# Reading an acidic, tryptophan-bearing surface: a minibinder against XisI

The target is XisI from Cyanophyceae, and the sequence shown may be only one domain of it. The binder is a 90-residue minibinder.

Target sequence: MAQLEKYRNSIKKVLTEYHKWVSGSANLDQESCLVFDEIHDQYFWLFMGWEGKKKIRNIQVHIRIKNDKIYIEEDWTEEGIANELLTEGVPKEDIVLAFHDPESRKFTEFAVV

Starting binder sequence: GSKPAKIVEEILAIENPEELYEFVEKYRDHDQHGFRIILRAARLLGVKLEKPFMIPAEEFAEIVLQIREKLLKLSEKEIKKLEEELKKVP

Predicted structure:
Amino acid sequence: MAQLEKYRNSIKKVLTEYHKWVSGSANLDQESCLVFDEIHDQYFWLFMGWEGKKKIRNIQVHIRIKNDKIYIEEDWTEEGIANELLTEGVPKEDIVLAFHDPESRKFTEFAVV
Amino acid sequence: GSKPAKIVEEILAIENPEELYEFVEKYRDHDQHGFRIILRAARLLGVKLEKPFMIPAEEFAEIVLQIREKLLKLSEKEIKKLEEELKKVP
Repeated sequence: MAQLEKYRNSIKKVLTEYHKWVSGSANLDQESCLVFDEIHDQYFWLFMGWEGKKKIRNIQVHIRIKNDKIYIEEDWTEEGIANELLTEGVPKEDIVLAFHDPESRKFTEFAVV
Repeated sequence: GSKPAKIVEEILAIENPEELYEFVEKYRDHDQHGFRIILRAARLLGVKLEKPFMIPAEEFAEIVLQIREKLLKLSEKEIKKLEEELKKVP
């Protein structure tokens, strides 16, 4: 549907902008990675590489589309992915803060499910 | 009360390096919502944030100490106003 394709594009745009921002910083020890599965609507932004001698693979953002809504499963960004999506025009009723348990979601302005 | 109020109270209660790094581990490593609240507090208080992500523990500890210094200079009313702004962090 046209609405879901707009949501997919908004998600990809937001994550791509973070990826471009970080890639301009020339970090040799860690690499910013985007993984977009548009068939199953799973979207990741993560870092891979090294912190000293420790191999890392740290998810910064994990977003998925479920039941025509955007679920934010992981979000370590300063501004917050929900706010970025609001700026892109996604209505708050179509955003779920999935890093909160369902009872805690009731106290937000976003959707519970 | 509120999560921002709890975080502010915890920051002001830090008395030694052990407590500081317990706070750092809790929020930097295990509480993404609290982490974002702390970064927003840094921005609102004028504490310098150079890197947006993957902040090393020692750098995060320095940010927390700077937030603490700023909080100690605020009136009770100013702290409550800050906490209300921090409630807006999703």

Everything said here about structure or binding comes from computation; nothing has been measured.

## The site and the starting interface

The target offers two kinds of surface. One is a run of acidic residues, E74, D75, E78 and E79, interrupted by the aromatic W76. The other is more apolar, with Y18, W21 and V22 on a helix and W45 and F47 on strands. F99, H100 and F110 lie in loops, and E51 adds a separate negative charge.

The binder meets the acidic run mainly with its helix 3. There, R36, R40 and R43 form salt bridges with D75, E79 and E78, while F35 rests against W76 and L39 against E78. H33 contacts H100. From helix 2, R28 pairs with E51. A loop carrying P52, F53 and M54 covers the apolar patch, and P90 ends the chain near F110.

Each mutant below is built from the reference, the best design so far, and replaces it only if it is predicted to do better.

## Helix 3 over D75 and W76

The first mutant carries R36->Y. In the starting design, R36 forms a salt bridge with the target's D75, hydrogen-bonds to that residue's backbone, and lies along W76 and T77. The substitution is predicted to impair binding severely, so the starting design remains the reference. The model does not place Y36 reliably, so no new contacts can be read from it. Loss of the positive charge beside D75 is a likely reason.

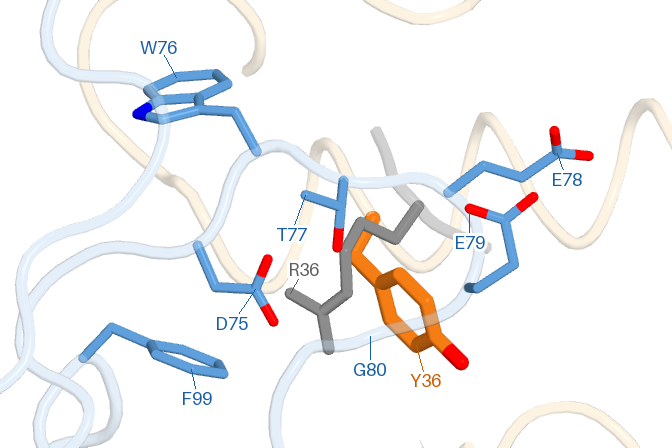
R36->Y, with the old side chain in gray, the new one in orange and target residues including D75, W76 and T77 in blue. In every panel, a dashed line is a polar contact in that particular model; only those that persist from model to model count as bonds in the text.

Next comes Q32->A, one turn earlier on helix 3. Q32 touches the target's E74, D75, W76 and F99 and hydrogen-bonds to the backbone of D75. The modelled interface improves, and A32 is carried forward. The alanine keeps only the contact with W76, while the binder's M54 gains one with Q30. Fewer contacts accompany a better prediction; perhaps a small apolar side chain suits W76 better than a polar one that must be buried.

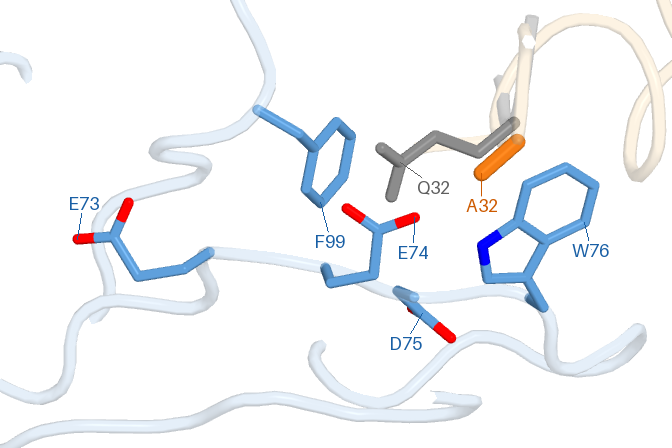
Q32->A beside the target's E74, D75, W76 and F99.

## The loop at W21

P52->V changes the loop that follows helix 3. P52 lies against the target's W21. The prediction is essentially unchanged, and P52 stays in the reference. V52 also rests on W21, so one modest apolar side chain seems to serve about as well as the other.

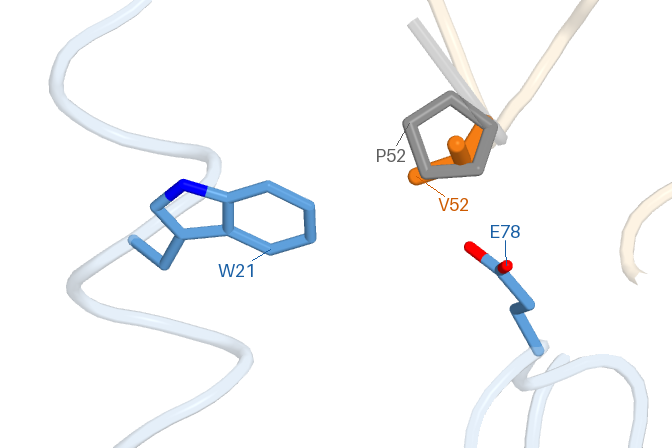
P52->V near the target's W21 and E78.

## Helix 3 along T77, E78 and E79

The next mutant returns to position 36 with R36->W. In the current reference, R36 keeps its salt bridge with D75 and its contacts with D75, W76 and T77, but now hydrogen-bonds to the backbone of T77. Binding is predicted to weaken greatly, and the arginine is retained. W36 reaches T77 and E78 and hydrogen-bonds to the backbone of W76, but it cannot replace the charge pairing with D75. The contacts of L39 with E78 and of M54 with Q30 also disappear.

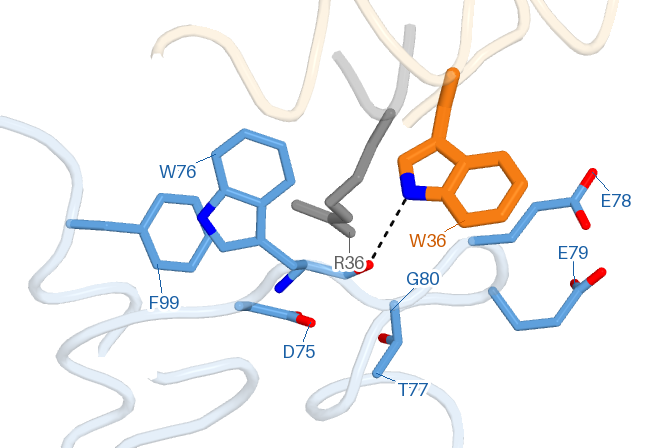
R36->W against the target's D75, W76, T77 and E78.

L39->R adds a charge one turn further on, where L39 lies against the target's E78. The modelled interface deteriorates sharply, leaving L39 in place. Yet R39 stays in touch with E78 and forms a salt bridge with it. The contacts therefore do not explain the result; they show only that an added salt bridge is no guarantee of a better prediction.

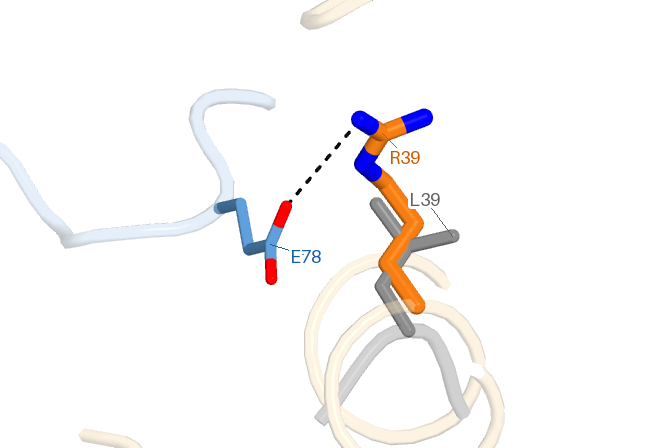
L39->R facing the target's E78.

R40->D reverses a charge on the same helix. R40 sits only loosely near the target's E78 and E79 in this reference. The substitution is predicted to impair binding severely, and R40 is kept. The model gives no dependable placement for D40. Repulsion between its negative charge and the two glutamates is a plausible cause.

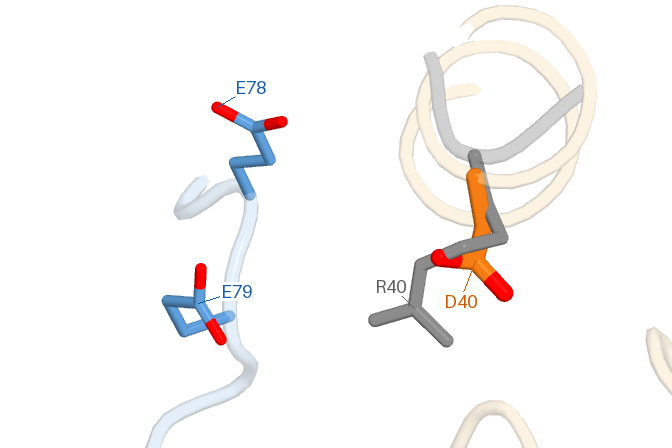
R40->D near the target's E78 and E79.

## From helix 2 to the chain end

Y27->W lies on helix 2, at the margin of the interface, where Y27 makes only slight contact with the target's W76. Binding is predicted to weaken, and the tyrosine stays. W27 has the same slight contact, so nothing at the interface accounts for the loss.

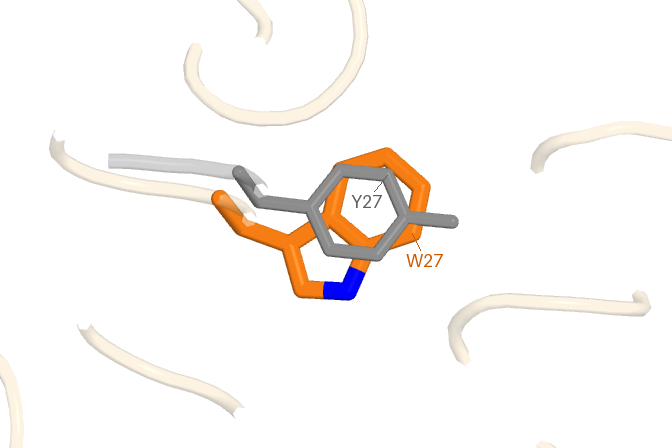
Y27->W on helix 2, with no target residue close enough to be drawn.

R36->K asks whether positive charge alone is enough at position 36. The reference arginine pairs with D75, touches W76 and T77, and hydrogen-bonds to the backbone of T77. The modelled interface deteriorates, though less than with tyrosine or tryptophan, and R36 remains. K36 keeps the salt bridge, hydrogen-bonds to the backbone of D75 and touches W76, T77 and E78. Since the charge pairing survives, the larger charged group of arginine may matter too.

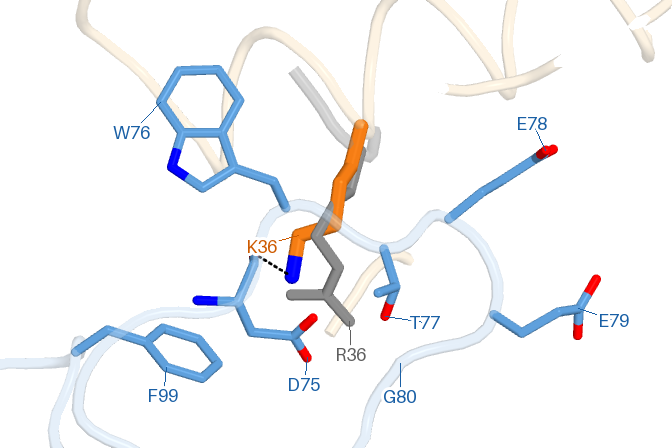
R36->K among the target's D75, W76, T77 and E78.

At the binder's last residue, the substitution is P90->A. P90 makes only light contact with the target's N83, L97, F99, H100 and F110. This mutant is predicted to improve binding and becomes the new reference, carrying both A32 and A90. The backbone of A90 now hydrogen-bonds to H100, and the binder's R40 gains a salt bridge with E78. Either change may contribute, but the model cannot separate them.

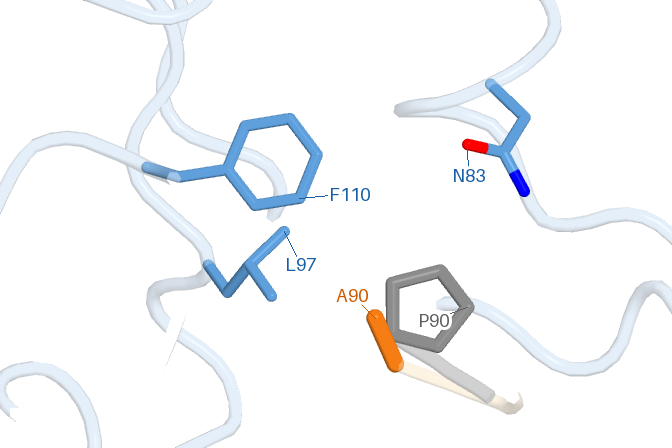
P90->A at the chain end, near the target's N83, L97 and F110.

R28->M returns to helix 2, where R28 forms a salt bridge with the target's E51. The prediction is for weaker binding, so the arginine is retained. M28 cannot pair with E51 and only grazes W76. The lost charge pairing is the simplest explanation.

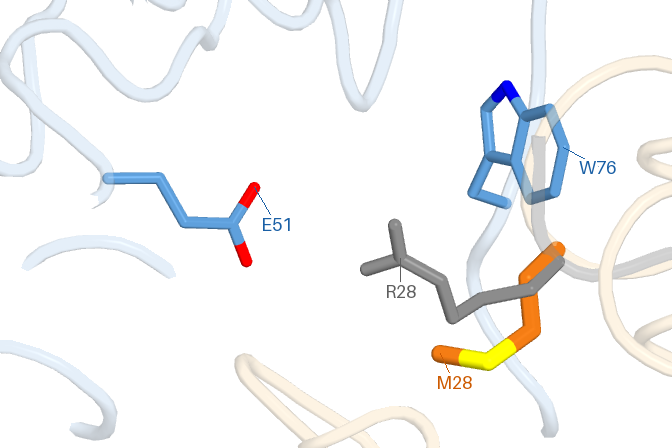
R28->M between the target's E51 and W76.

## Helix 3 from R43 back to H33

R43->H lies near the end of helix 3, where R43 touches the target's E78 and forms a salt bridge with it. The predicted binding hardly changes, and the reference keeps R43. H43 replaces the salt bridge with a hydrogen bond to E78, a polar contact that may be sufficient here.

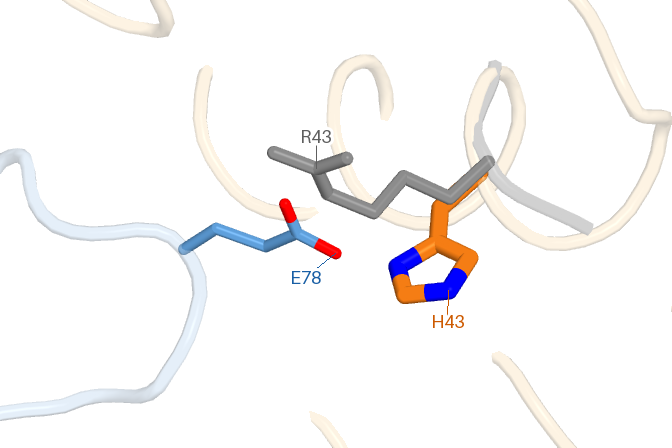
R43->H facing the target's E78.

F35->W exchanges one aromatic residue for a larger one. F35 rests against the target's W76. The modelled interface deteriorates, and phenylalanine stays. W35 still lies on W76 and even hydrogen-bonds to its backbone, so the contacts do not reveal the cause; the extra bulk may be poorly accommodated.

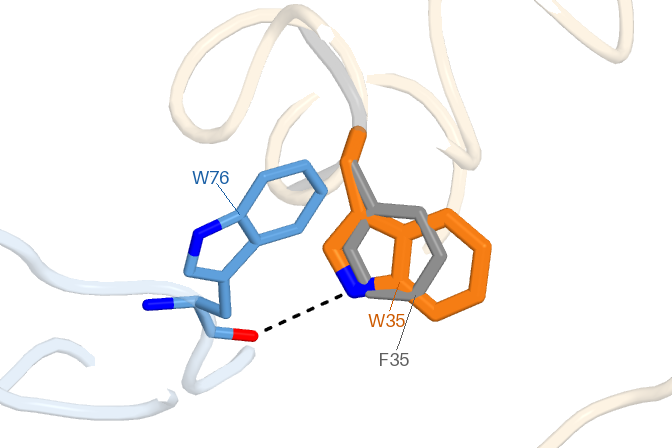
F35->W against the target's W76.

H33->D alters the start of the same helix, where H33 lies against the target's H100. Binding is predicted to weaken greatly, and H33 remains. D33 only brushes F99 and H100. Elsewhere, F53 loses its contact with F47, and A90 its backbone hydrogen bond to H100. Replacing an aromatic ring with a small charged group probably suits these aromatic neighbors poorly.

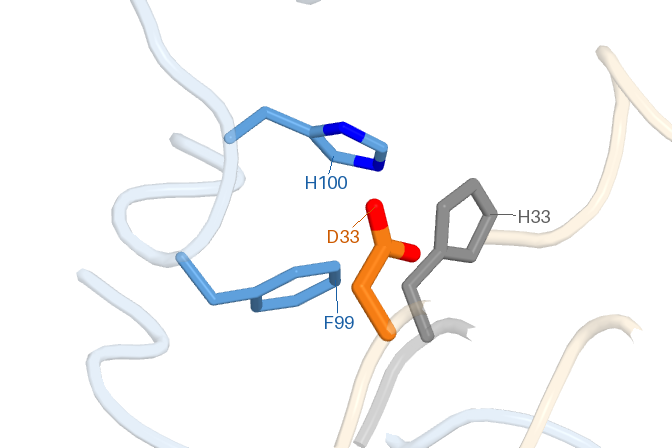
H33->D beside the target's F99 and H100.

## The loop at S25 and its helical neighbors

K51->F lies in the loop just before P52. K51 comes only marginally near the target's S25. The substitution is predicted to strengthen binding, and F51 joins A32 and A90 in the reference. The new side chain covers W21, V22 and S25, and an apolar aromatic ring is a natural partner for the first two.

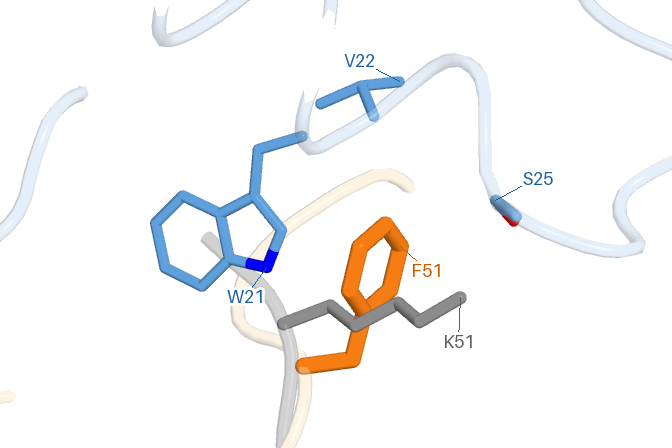
K51->F near the target's W21, V22 and S25.

R43->S revisits the end of helix 3. R43 again contacts the target's E78 and forms a salt bridge with it. The result is about level with the reference, which keeps its arginine. S43 has little contact with E78, and R40 loses a salt bridge with E79. The salt bridge of R43 therefore seems to add little to the prediction.

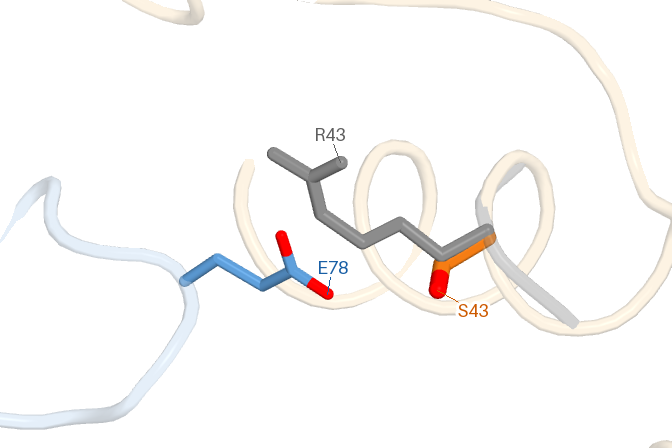
R43->S by the target's E78.

R36->E reverses the charge at position 36. The arginine touches the target's D75, W76, T77 and E78 and hydrogen-bonds to the backbone of T77. The modelled interface deteriorates severely, and R36 is kept. The placement of E36 is too uncertain to interpret, but repulsion from the nearby acidic residues is a likely reason.

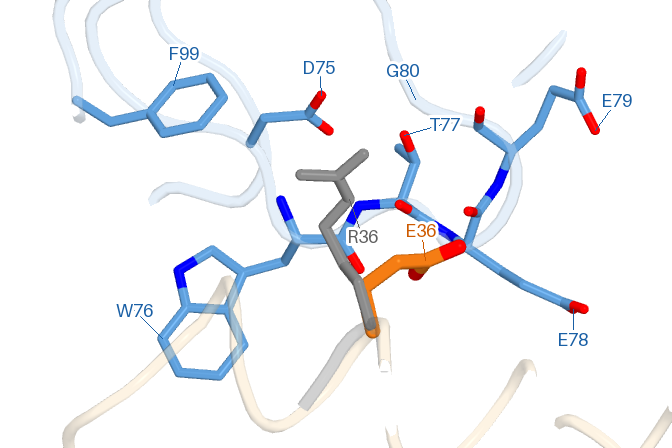
R36->E, with the variant laid onto the earlier design's pose, beside the target's D75, W76, T77 and E78.

A32->Q restores the starting residue in the current design. A32 touches only the target's W76. The reversal is predicted to impair binding, so alanine stays. Q32 regains its contacts with E74, D75, W76 and F99 and its hydrogen bond to the backbone of D75. Once more the longer contact list goes with the poorer prediction, consistent with a cost for burying the polar side chain.

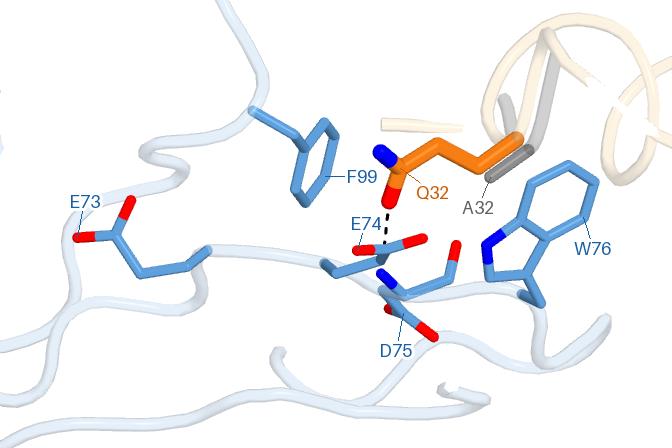
A32->Q among the target's E74, D75, W76 and F99.

F51->T tests the loop again. F51 covers the target's W21, V22 and S25. Binding is predicted to weaken, and F51 is retained. T51 hydrogen-bonds to S25 but loses W21 and V22; F53 gains T77, while M54 loses N27. The smaller, more polar side chain probably gives up useful apolar contact.

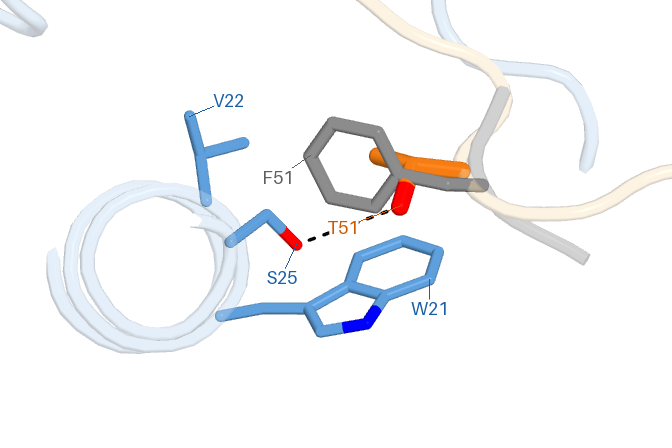
F51->T near the target's W21, V22 and S25.

The best design overall combines Q32->A/K51->F/P90->A and is predicted to bind far better than the starting one.

Final binder sequence: GSKPAKIVEEILAIENPEELYEFVEKYRDHDAHGFRIILRAARLLGVKLEFPFMIPAEEFAEIVLQIREKLLKLSEKEIKKLEEELKKVA

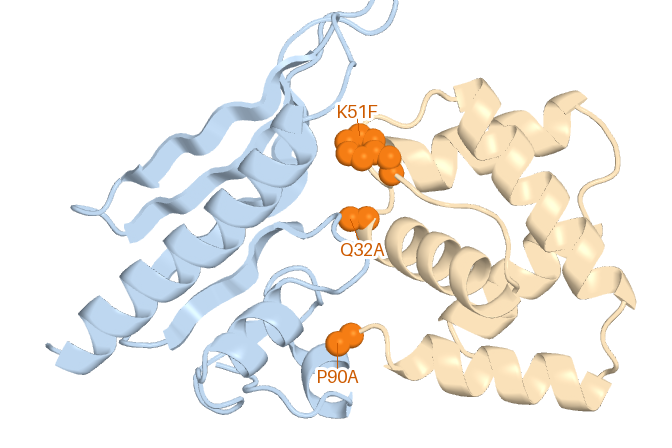
The final complex, with the target in pale blue, the binder in pale orange and the side chains that differ from the start as orange spheres.

## What this target wants from a binder

The predictions favor arginine at position 36, facing D75, W76 and T77. Lysine is the mildest of the failed replacements, while aromatic or acidic residues fare much worse. Positive charge also appears useful at 28, opposite E51, and an acidic residue should be avoided at 40, near E78 and E79. Position 43 is more tolerant: histidine and serine both match arginine.

Around W76, the predictions favor alanine at 32 and phenylalanine at 35, even though the alternatives make more hydrogen bonds. Leucine is preferred to arginine at 39, and histidine to aspartate at 33, beside H100.

In the loop, phenylalanine at 51 is favored over both lysine and threonine because, it seems, it covers W21 and V22. Proline and valine are equivalent at 52. The neighboring F53 and M54 make many of the apolar contacts but were never varied, so their importance is untested. Alanine at 90 is favored over proline, though its hydrogen bond to H100 is absent from the final model's main contacts, and the reason remains open.

The broader lesson is to match positive charge to the acidic run and apolar surface to the tryptophans, without assuming that every added polar contact helps.